Interviewer: The target is glycinamide ribonucleotide synthetase from Lactobacillus, possibly just one domain of it: MPRVKNDFAELIDAAVNHEKLPEIEENDQSVLGVVVCSKGYPTHPAPNVKIGKLPEGTNTYIDYANVKGDLDNLTGDGGRLFMVISEADNLVQAQDNVYSYLSKLDLPDCFYRHDIGNRALRD

The starting design is a 69-residue minibinder: SEEEEYRARLRRLVEAALEVVEEAAPRGVVPLSEVRRRLEEVGGSPDDRRAAIRIMMMVANWEYGVAFQ

The two are predicted to dock like this:
């Protein structure tokens, strides 16, 4: 699929140029992440999106992708900017942790999916 | 070159991981043990496989809307 292959070439470039990130723990925990994208993604992602300093998370961490600047003054470079991740005892908790964190952000030029995890939790 | 070989290897790993995601997508949760097992079959270093999982998670998020266990 050209979409999938082309879509992650940029992420491969980021991995080549970044320090190693911690491995996701191999345990019974659930892992949920939500990617924050620049407005207009995927067709016309806005460049130079102001992010600033992301607040500290409770039971969440950030995996950075298409951002630049230092951690006190981040700018989005367009596309998939960063992912908020939680590893928790179950999916409900991981989902709550991530969306609680996201609700604190005021980034009008970014957006993310609000339904991550819903399908897995639906009986 | 070494960089080109690394990029190709990482692409293979990500593509293999996304096959597992695609199979699991209707359930909305992807078993990480299956992803890890599939990547071990492809090869590469532990660092390569960690990077591929990161990339897979970012791609899978928008495309498939999945979580992991």
């Amino acid at each position: 699929m050209p979409r999938v292959k082309n879509d992650f070439a940029e992420l491969i470039d980021a991995a080549v140029n970044h320090e190693k990130l911690p491995e996701i723990e191999e345990n019974d925990q659930s892992v949920l992440g939500v990617v924050v994208c620049s407005k207009g993604y995927p067709t016309h992602p806005a460049p130079n999106v102001k992010i600033g300093k992301l607040p500290e998370g409770t039971n969440t961490y950030i995996d950075y992708a298409n951002v630049k600047g230092d951690l006190d003054n981040l700018t989005g470079d367009g596309g998939r900017l960063f992912m908020v991740i939680s590893e928790a005892d179950n999916l409900v908790q991981a989902q709550d942790n991530v969306y609680s964190y996201l609700s604190k952000l005021d980034l009008p030029d970014c957006f993310y999916r609000h339904d991550i995890g819903n399908r897995a939790l639906r009986d | 070159s070494e960089e080109e070989e690394y990029r190709a290897r990482l692409r293979r790993l990500v593509e293999a991981a996304l096959e597992v995601v695609e199979e699991a997508a209707p359930r909305g949760v992807v078993p990480l043990s299956e992803v890890r097992r599939r990547l071990e079959e492809v090869g590469g270093s532990p660092d390569d496989r960690r990077a591929a999982i990161r990339i897979m998670m970012m791609v899978a998020n928008w495309e498939y809307g999945v979580a992991f266990q």

Where do they meet?

Designer: The binder's third helix lies against a largely hydrophobic target surface that includes Leu21, Val35 and Met83, bordered by Asp63 and Arg113. Its first helix covers target Phe8 and Ile12, and its final strand pairs with target Val31. All structures and binding effects here are computed estimates, untested by experiment.

Interviewer: What happens with P26D/G28E/V66I?

Designer: The variant is predicted to weaken binding. At the end of the first helix, Asp26 loses proline's faint contact with target Arg119, while Glu28 settles against target Arg119 and Ala120. Ile66, in the loop before the final strand, only grazes the target, as valine does. Binder Val59 also leaves target Phe8. The three effects can't be separated.

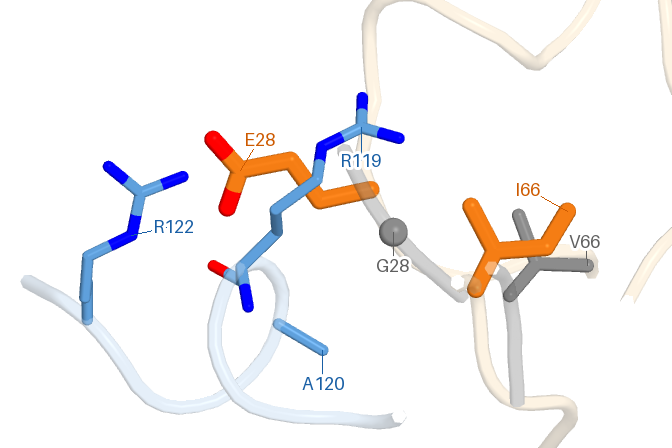
G28E and V66I near target Arg119, Ala120 and Arg122, with old side chains gray, new ones orange and target residues blue. The close-ups each come from a single predicted structure, whose polar contacts are dashed; the text follows the consensus of the predictions, so the two can differ.

Interviewer: And R54I/N61W/Y64E?

Designer: The modelled interaction gets weaker. In the third helix, Ile54 still touches target Leu21 but cannot keep arginine's salt bridge to target Asp63. Trp61 finds hydrophobic contacts, yet gives up asparagine's hydrogen bonds to the backbone of target Gly33 and Val35. Glu64 keeps the loop's backbone bond to target Arg119. The lost polar anchors plausibly outweigh the new packing.

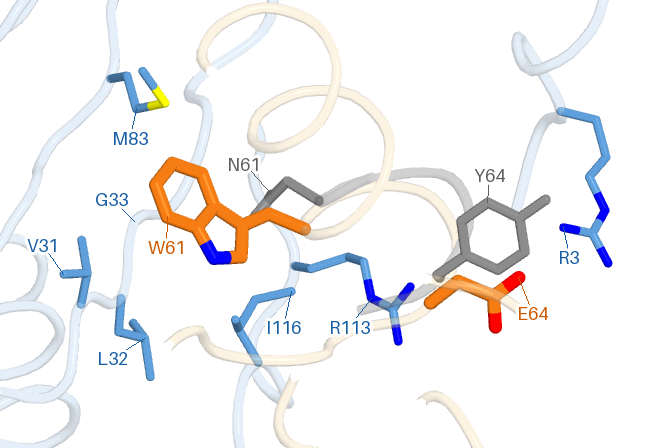
N61W and Y64E with target residues including Val31, Leu32, Gly33 and Met83.

Interviewer: What about G28E/M57L?

Designer: Binding is predicted to weaken sharply. Leu57, in the third helix, meets the same target residues as methionine, Ile24 and Met83, and Glu28 has no lasting partner. Binder Ala25 loses its backbone bond to target Arg119, and Val59 its contact with target Phe8. Both variants containing G28E fare poorly, but neither isolates it.

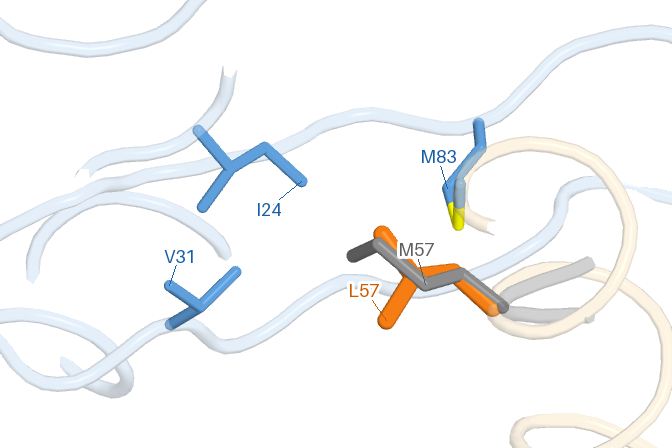
M57L beside target Ile24, Val31 and Met83.

Interviewer: How does L18H/G65E fare?

Designer: The pair is predicted to be harmful. His18, in the first helix, stays against target Phe8 and adds Val4, though it is more polar than leucine. Where the loop's glycine only skims the target, Glu65 forms a salt bridge with target Arg113 but also approaches target Asp115. Repulsion there may cancel the gain.

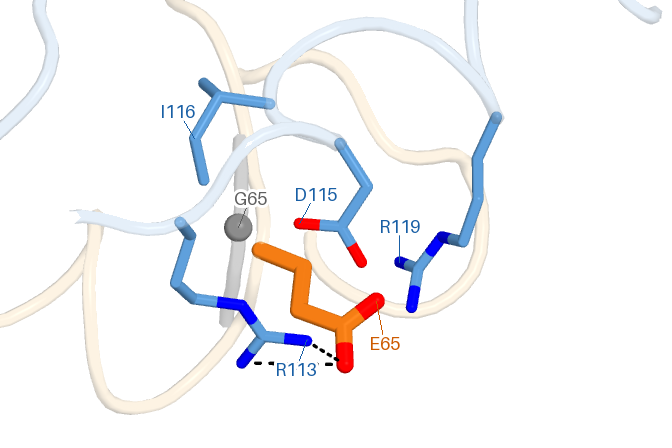
G65E among target Arg113, Asp115, Ile116 and Arg119.

Interviewer: What does D48E/E63D do?

Designer: Predicted binding stays about the same. Both positions are in the third helix, and 48 stays clear of the target with either acid. Asp63 trades glutamate's slight contact with target Arg113 for a salt bridge to target Arg80, without net benefit. The starting design remains the best design so far.

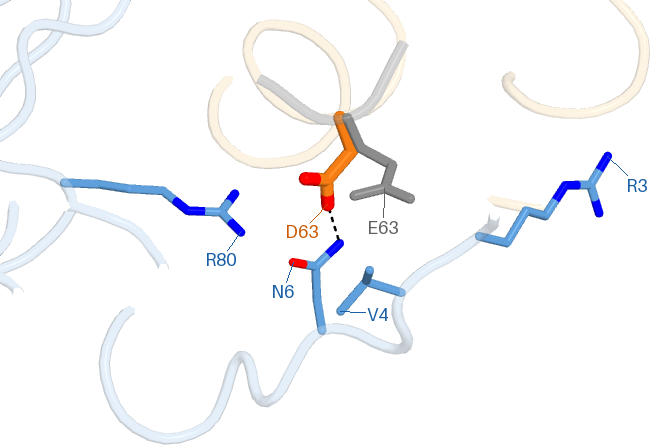
E63D near target Arg3, Val4, Asn6 and Arg80.

Interviewer: And E63S at that same position?

Designer: It is predicted to be harmless, with no gain either. Serine brushes target Arg113 just as glutamate does, which suggests that the binder's negative charge here contributes little.

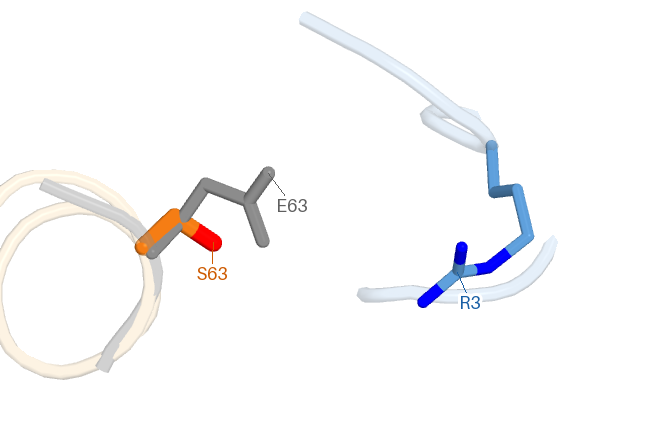
E63S with target Arg3.

Interviewer: What comes of D47N/R50I?

Designer: The modelled interaction is essentially unchanged. Early in the third helix, Asn47 drops a marginal contact with target Lys20. Ile50 still rests against target Glu23 but loses arginine's salt bridge to it. That bridge seems dispensable, perhaps because water competes well for exposed charges.

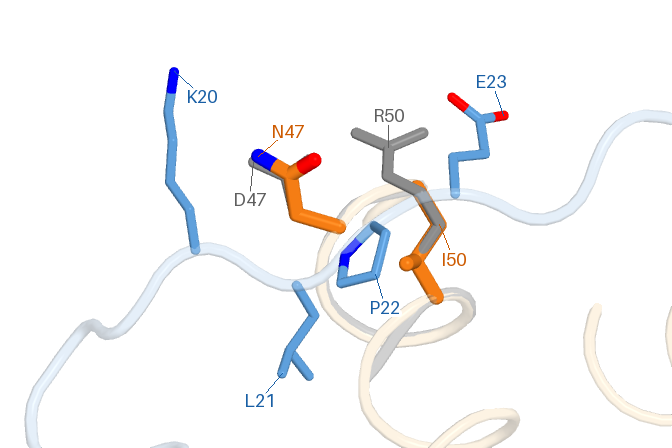
R50I and D47N beside target Lys20, Leu21, Pro22 and Glu23.

Interviewer: How about A67Q?

Designer: This mutation is predicted to weaken binding greatly. Ala67, on the final strand, nestles against target Leu32 and Leu91. With glutamine, the binder can no longer be placed on the target with confidence, so its contacts are unknown. A longer, polar side chain probably doesn't fit that hydrophobic spot.

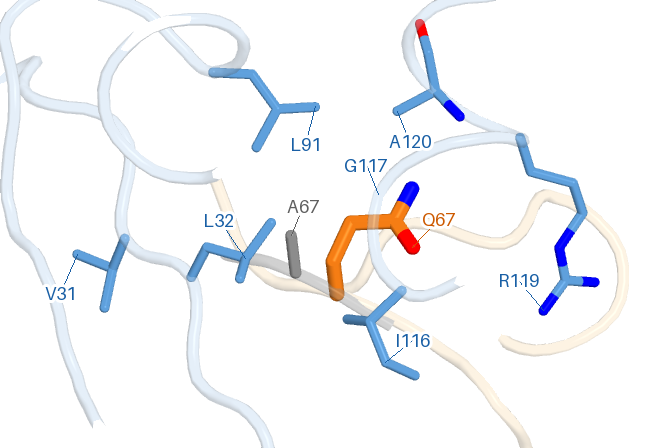
A67Q with target residues including Val31, Leu32 and Leu91.

Interviewer: What is the effect of W62L?

Designer: It is predicted to strengthen binding, and the variant becomes the best design so far. Near the end of the third helix, tryptophan touches target Tyr41, Phe111 and Arg113. Leucine exchanges Phe111 for Cys37 and Arg80, and keeps the backbone bond to Arg113. Binder Ile55, Met58 and Val59 gain contacts too, so the smaller side chain may let the helix seat better.

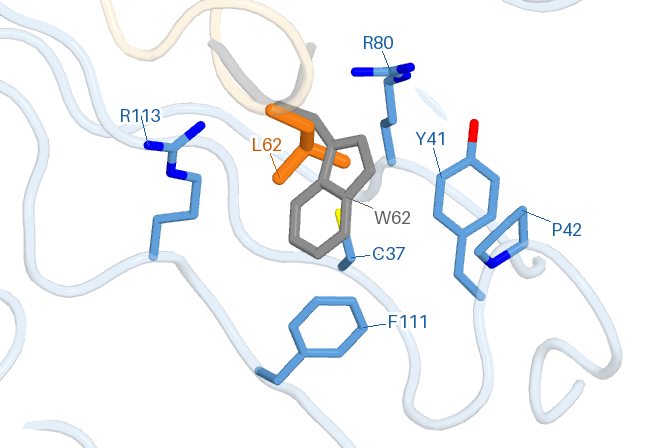
W62L among target Cys37, Tyr41, Pro42, Arg80, Phe111 and Arg113.

Interviewer: With Leu62 in place, what about R11E/V59N/E63D?

Designer: Together they make little difference to predicted binding. Glu11, in the first helix, keeps contact with target Phe8 and adds Ile12. Asn59 swaps target Val4 and Phe8 for Leu11, while preserving the backbone bond to target Arg80. Binder Asp63 engages target Val4 less than glutamate does. None is carried forward.

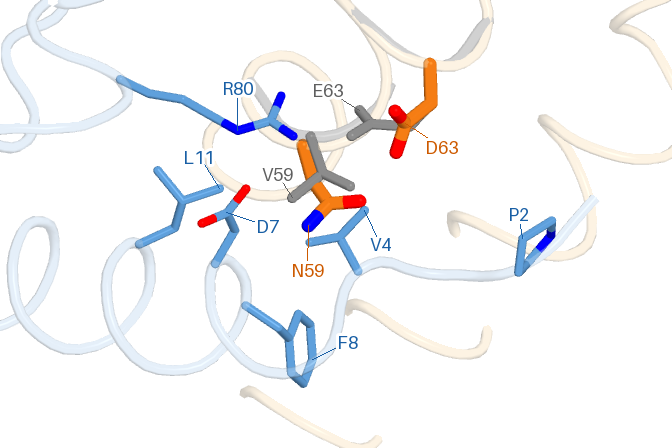
V59N and E63D near target residues including Val4, Phe8, Leu11 and Arg80.

Interviewer: And V66I by itself?

Designer: The modelled interaction gets much weaker. Both side chains only graze target Ile116 and Arg119, so local contacts don't explain it. Elsewhere, binder Met58 and Val59 lose their hold on target Arg80, and binder Tyr64 leaves target Met1. The extra carbon may shift the loop and the adjoining helix, and might also contribute to the decline with P26D/G28E/V66I.

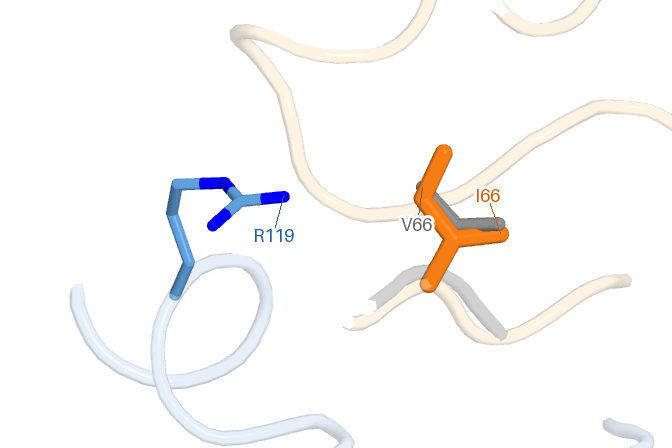
V66I next to target Arg119.

Interviewer: What does R54A/L62W give?

Designer: Weaker binding is predicted. Ala54 touches target Leu21 and Pro22 but forfeits the salt bridge to target Asp63. Trp62 returns to target Phe111 and loses Cys37 and Arg80. Undoing W62L could be explanation enough, although both variants lacking Arg54 do worse.

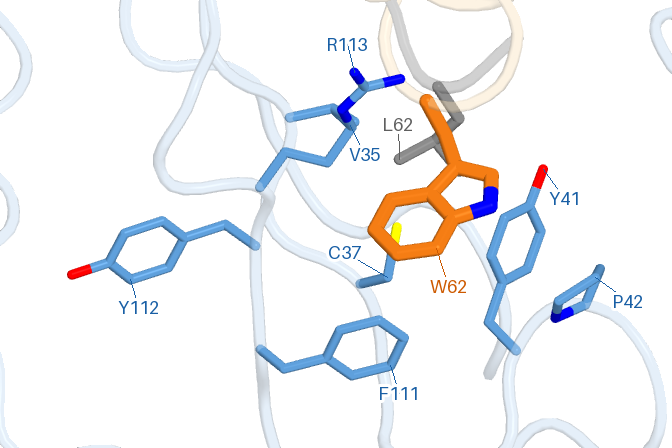
L62W with target residues including Cys37, Tyr41, Phe111 and Arg113.

Interviewer: How does M58W/G65P turn out?

Designer: The modelled interaction gets stronger, making this the best design so far. Trp58 keeps most of methionine's contacts, adds target Tyr64 and Phe82, and hydrogen-bonds to target Asp63. An indole suits such a site, offering a broad hydrophobic face and a donor. Pro65 turns glycine's glancing contacts into packing against target Arg113, Asp115, Ile116 and Arg119, with a backbone bond to Gly117. It may also stiffen the loop. Either mutation could supply the gain.

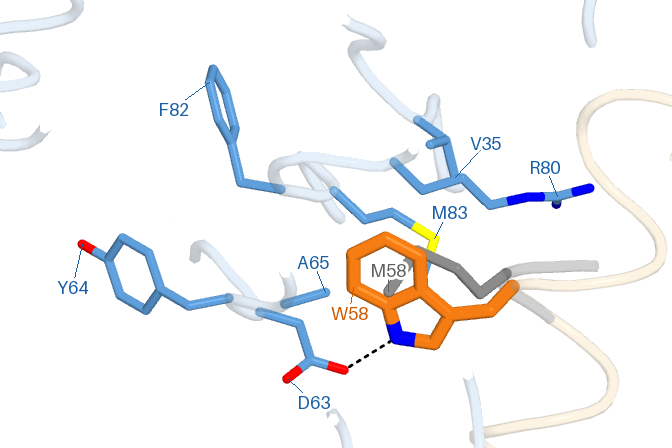
M58W among target Val35, Asp63, Tyr64, Ala65, Arg80, Phe82 and Met83.

Interviewer: Building on that, what about Y6F/R27Y?

Designer: Predicted binding holds roughly level. At opposite ends of the first helix, Phe6 reaches target Val16, which tyrosine no longer does, and Tyr27 stays as peripheral to target Arg119 and Ala120 as arginine. The added contact apparently matters little, and neither mutation is kept.

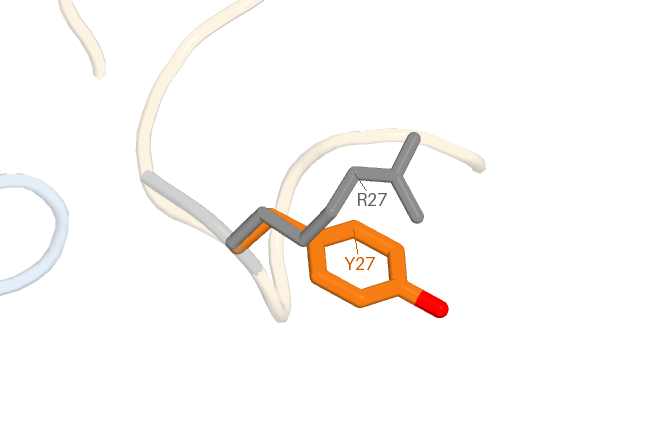
R27Y, with no target residue near enough to be drawn.

Interviewer: And A25Y/A51M?

Designer: This variant is predicted to weaken binding. Met51 reaches from the third helix to target Ala15 and Leu21, which alanine doesn't touch. But Tyr25 loses alanine's backbone bond to target Arg119, and binder Pro65 also parts from that arginine. The bulky ring may disturb this edge more than methionine helps.

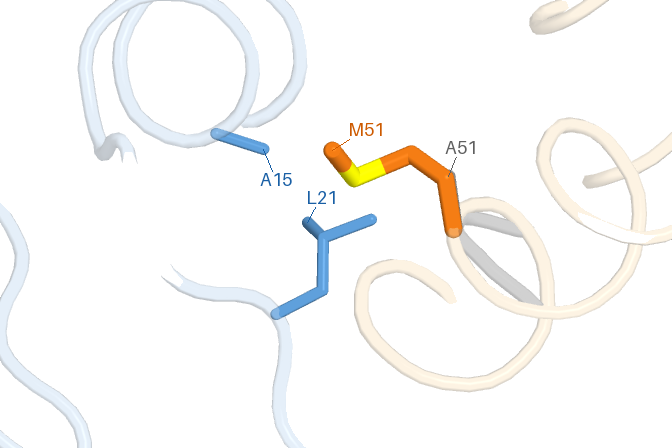
A51M beside target Ala15 and Leu21.

Interviewer: What happens with L10R/E63D/F68Y?

Designer: The combination is predicted to be helpful, and it becomes the best design so far. In the first helix, Arg10 exchanges leucine's contact with target Ile12 for a salt bridge to target Asp13. Binder Arg11 gains bridges to target Asp7 and Glu10. Binder Asp63 remains marginal, and Tyr68 keeps the strand's backbone bond to target Val31. Matching charges along the acidic target helix is the likeliest reason, though L10R isn't isolated.

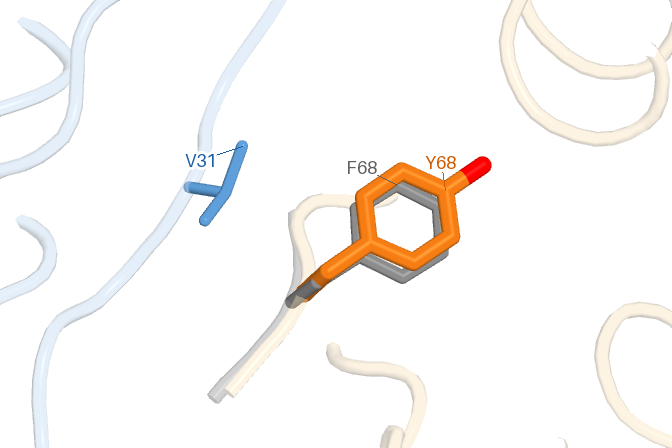
F68Y next to target Val31.

Interviewer: And R10H/P65T on that background?

Designer: The modelled interaction gets weaker. His10 touches target Ile12 instead of bridging to Asp13, and binder Arg11 loses both its salt bridges, although binder Arg7 picks up target Asp13. Thr65 keeps the bond to target Gly117 and the contact with Asp115, but loses the rest of proline's packing. Either loss could be responsible.

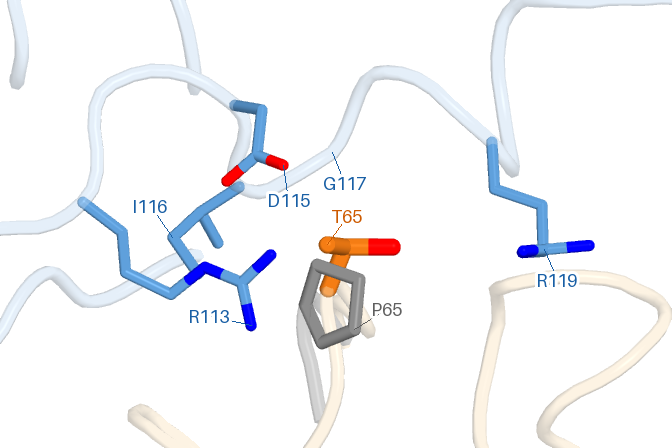
P65T among target Arg113, Asp115, Ile116, Gly117 and Arg119.

Interviewer: Which design is best overall?

Designer: It carries L10R/M58W/W62L/E63D/G65P/F68Y, has a confidently modelled interface, and is predicted to bind far more strongly than the start.

Its sequence is: SEEEEYRARRRRLVEAALEVVEEAAPRGVVPLSEVRRRLEEVGGSPDDRRAAIRIMMWVANLDYPVAYQ

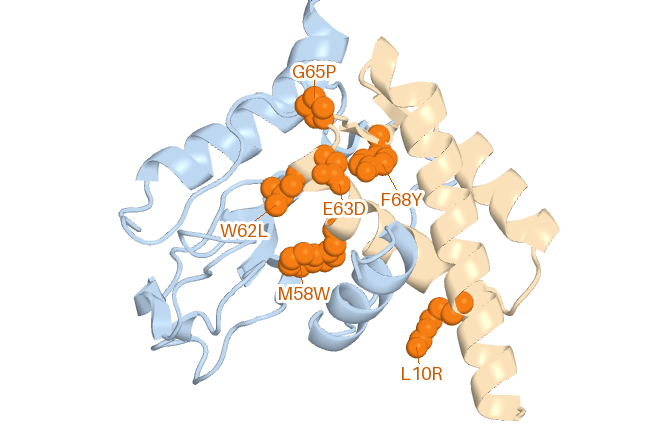
The final complex, with the target pale blue, the binder pale orange and side chains that differ from the start as orange spheres.

Interviewer: So what does this target want from a binder?

Designer: The predictions favor a closely fitted third helix: tryptophan at 58 against target Val35, Phe82 and Met83, and leucine rather than tryptophan at 62, beside target Cys37 and Tyr41. They favor keeping Arg54 for target Asp63 and Asn61 for the target's backbone. Proline at 65 suits the target loop around Ile116, and arginines at 10 and 11 complement target Asp7, Glu10 and Asp13. Apart from Leu62, these preferences rest on combined mutations.

The clearest things to avoid are glutamine in place of Ala67 and isoleucine in place of Val66. Bulk at 25, glutamate at 28 or 65, and leucine at 57 are suspect, though never seen alone. Binder positions 47, 48, 50 and 63 appear tolerant, and a new salt bridge by itself is no guarantee of stronger predicted binding.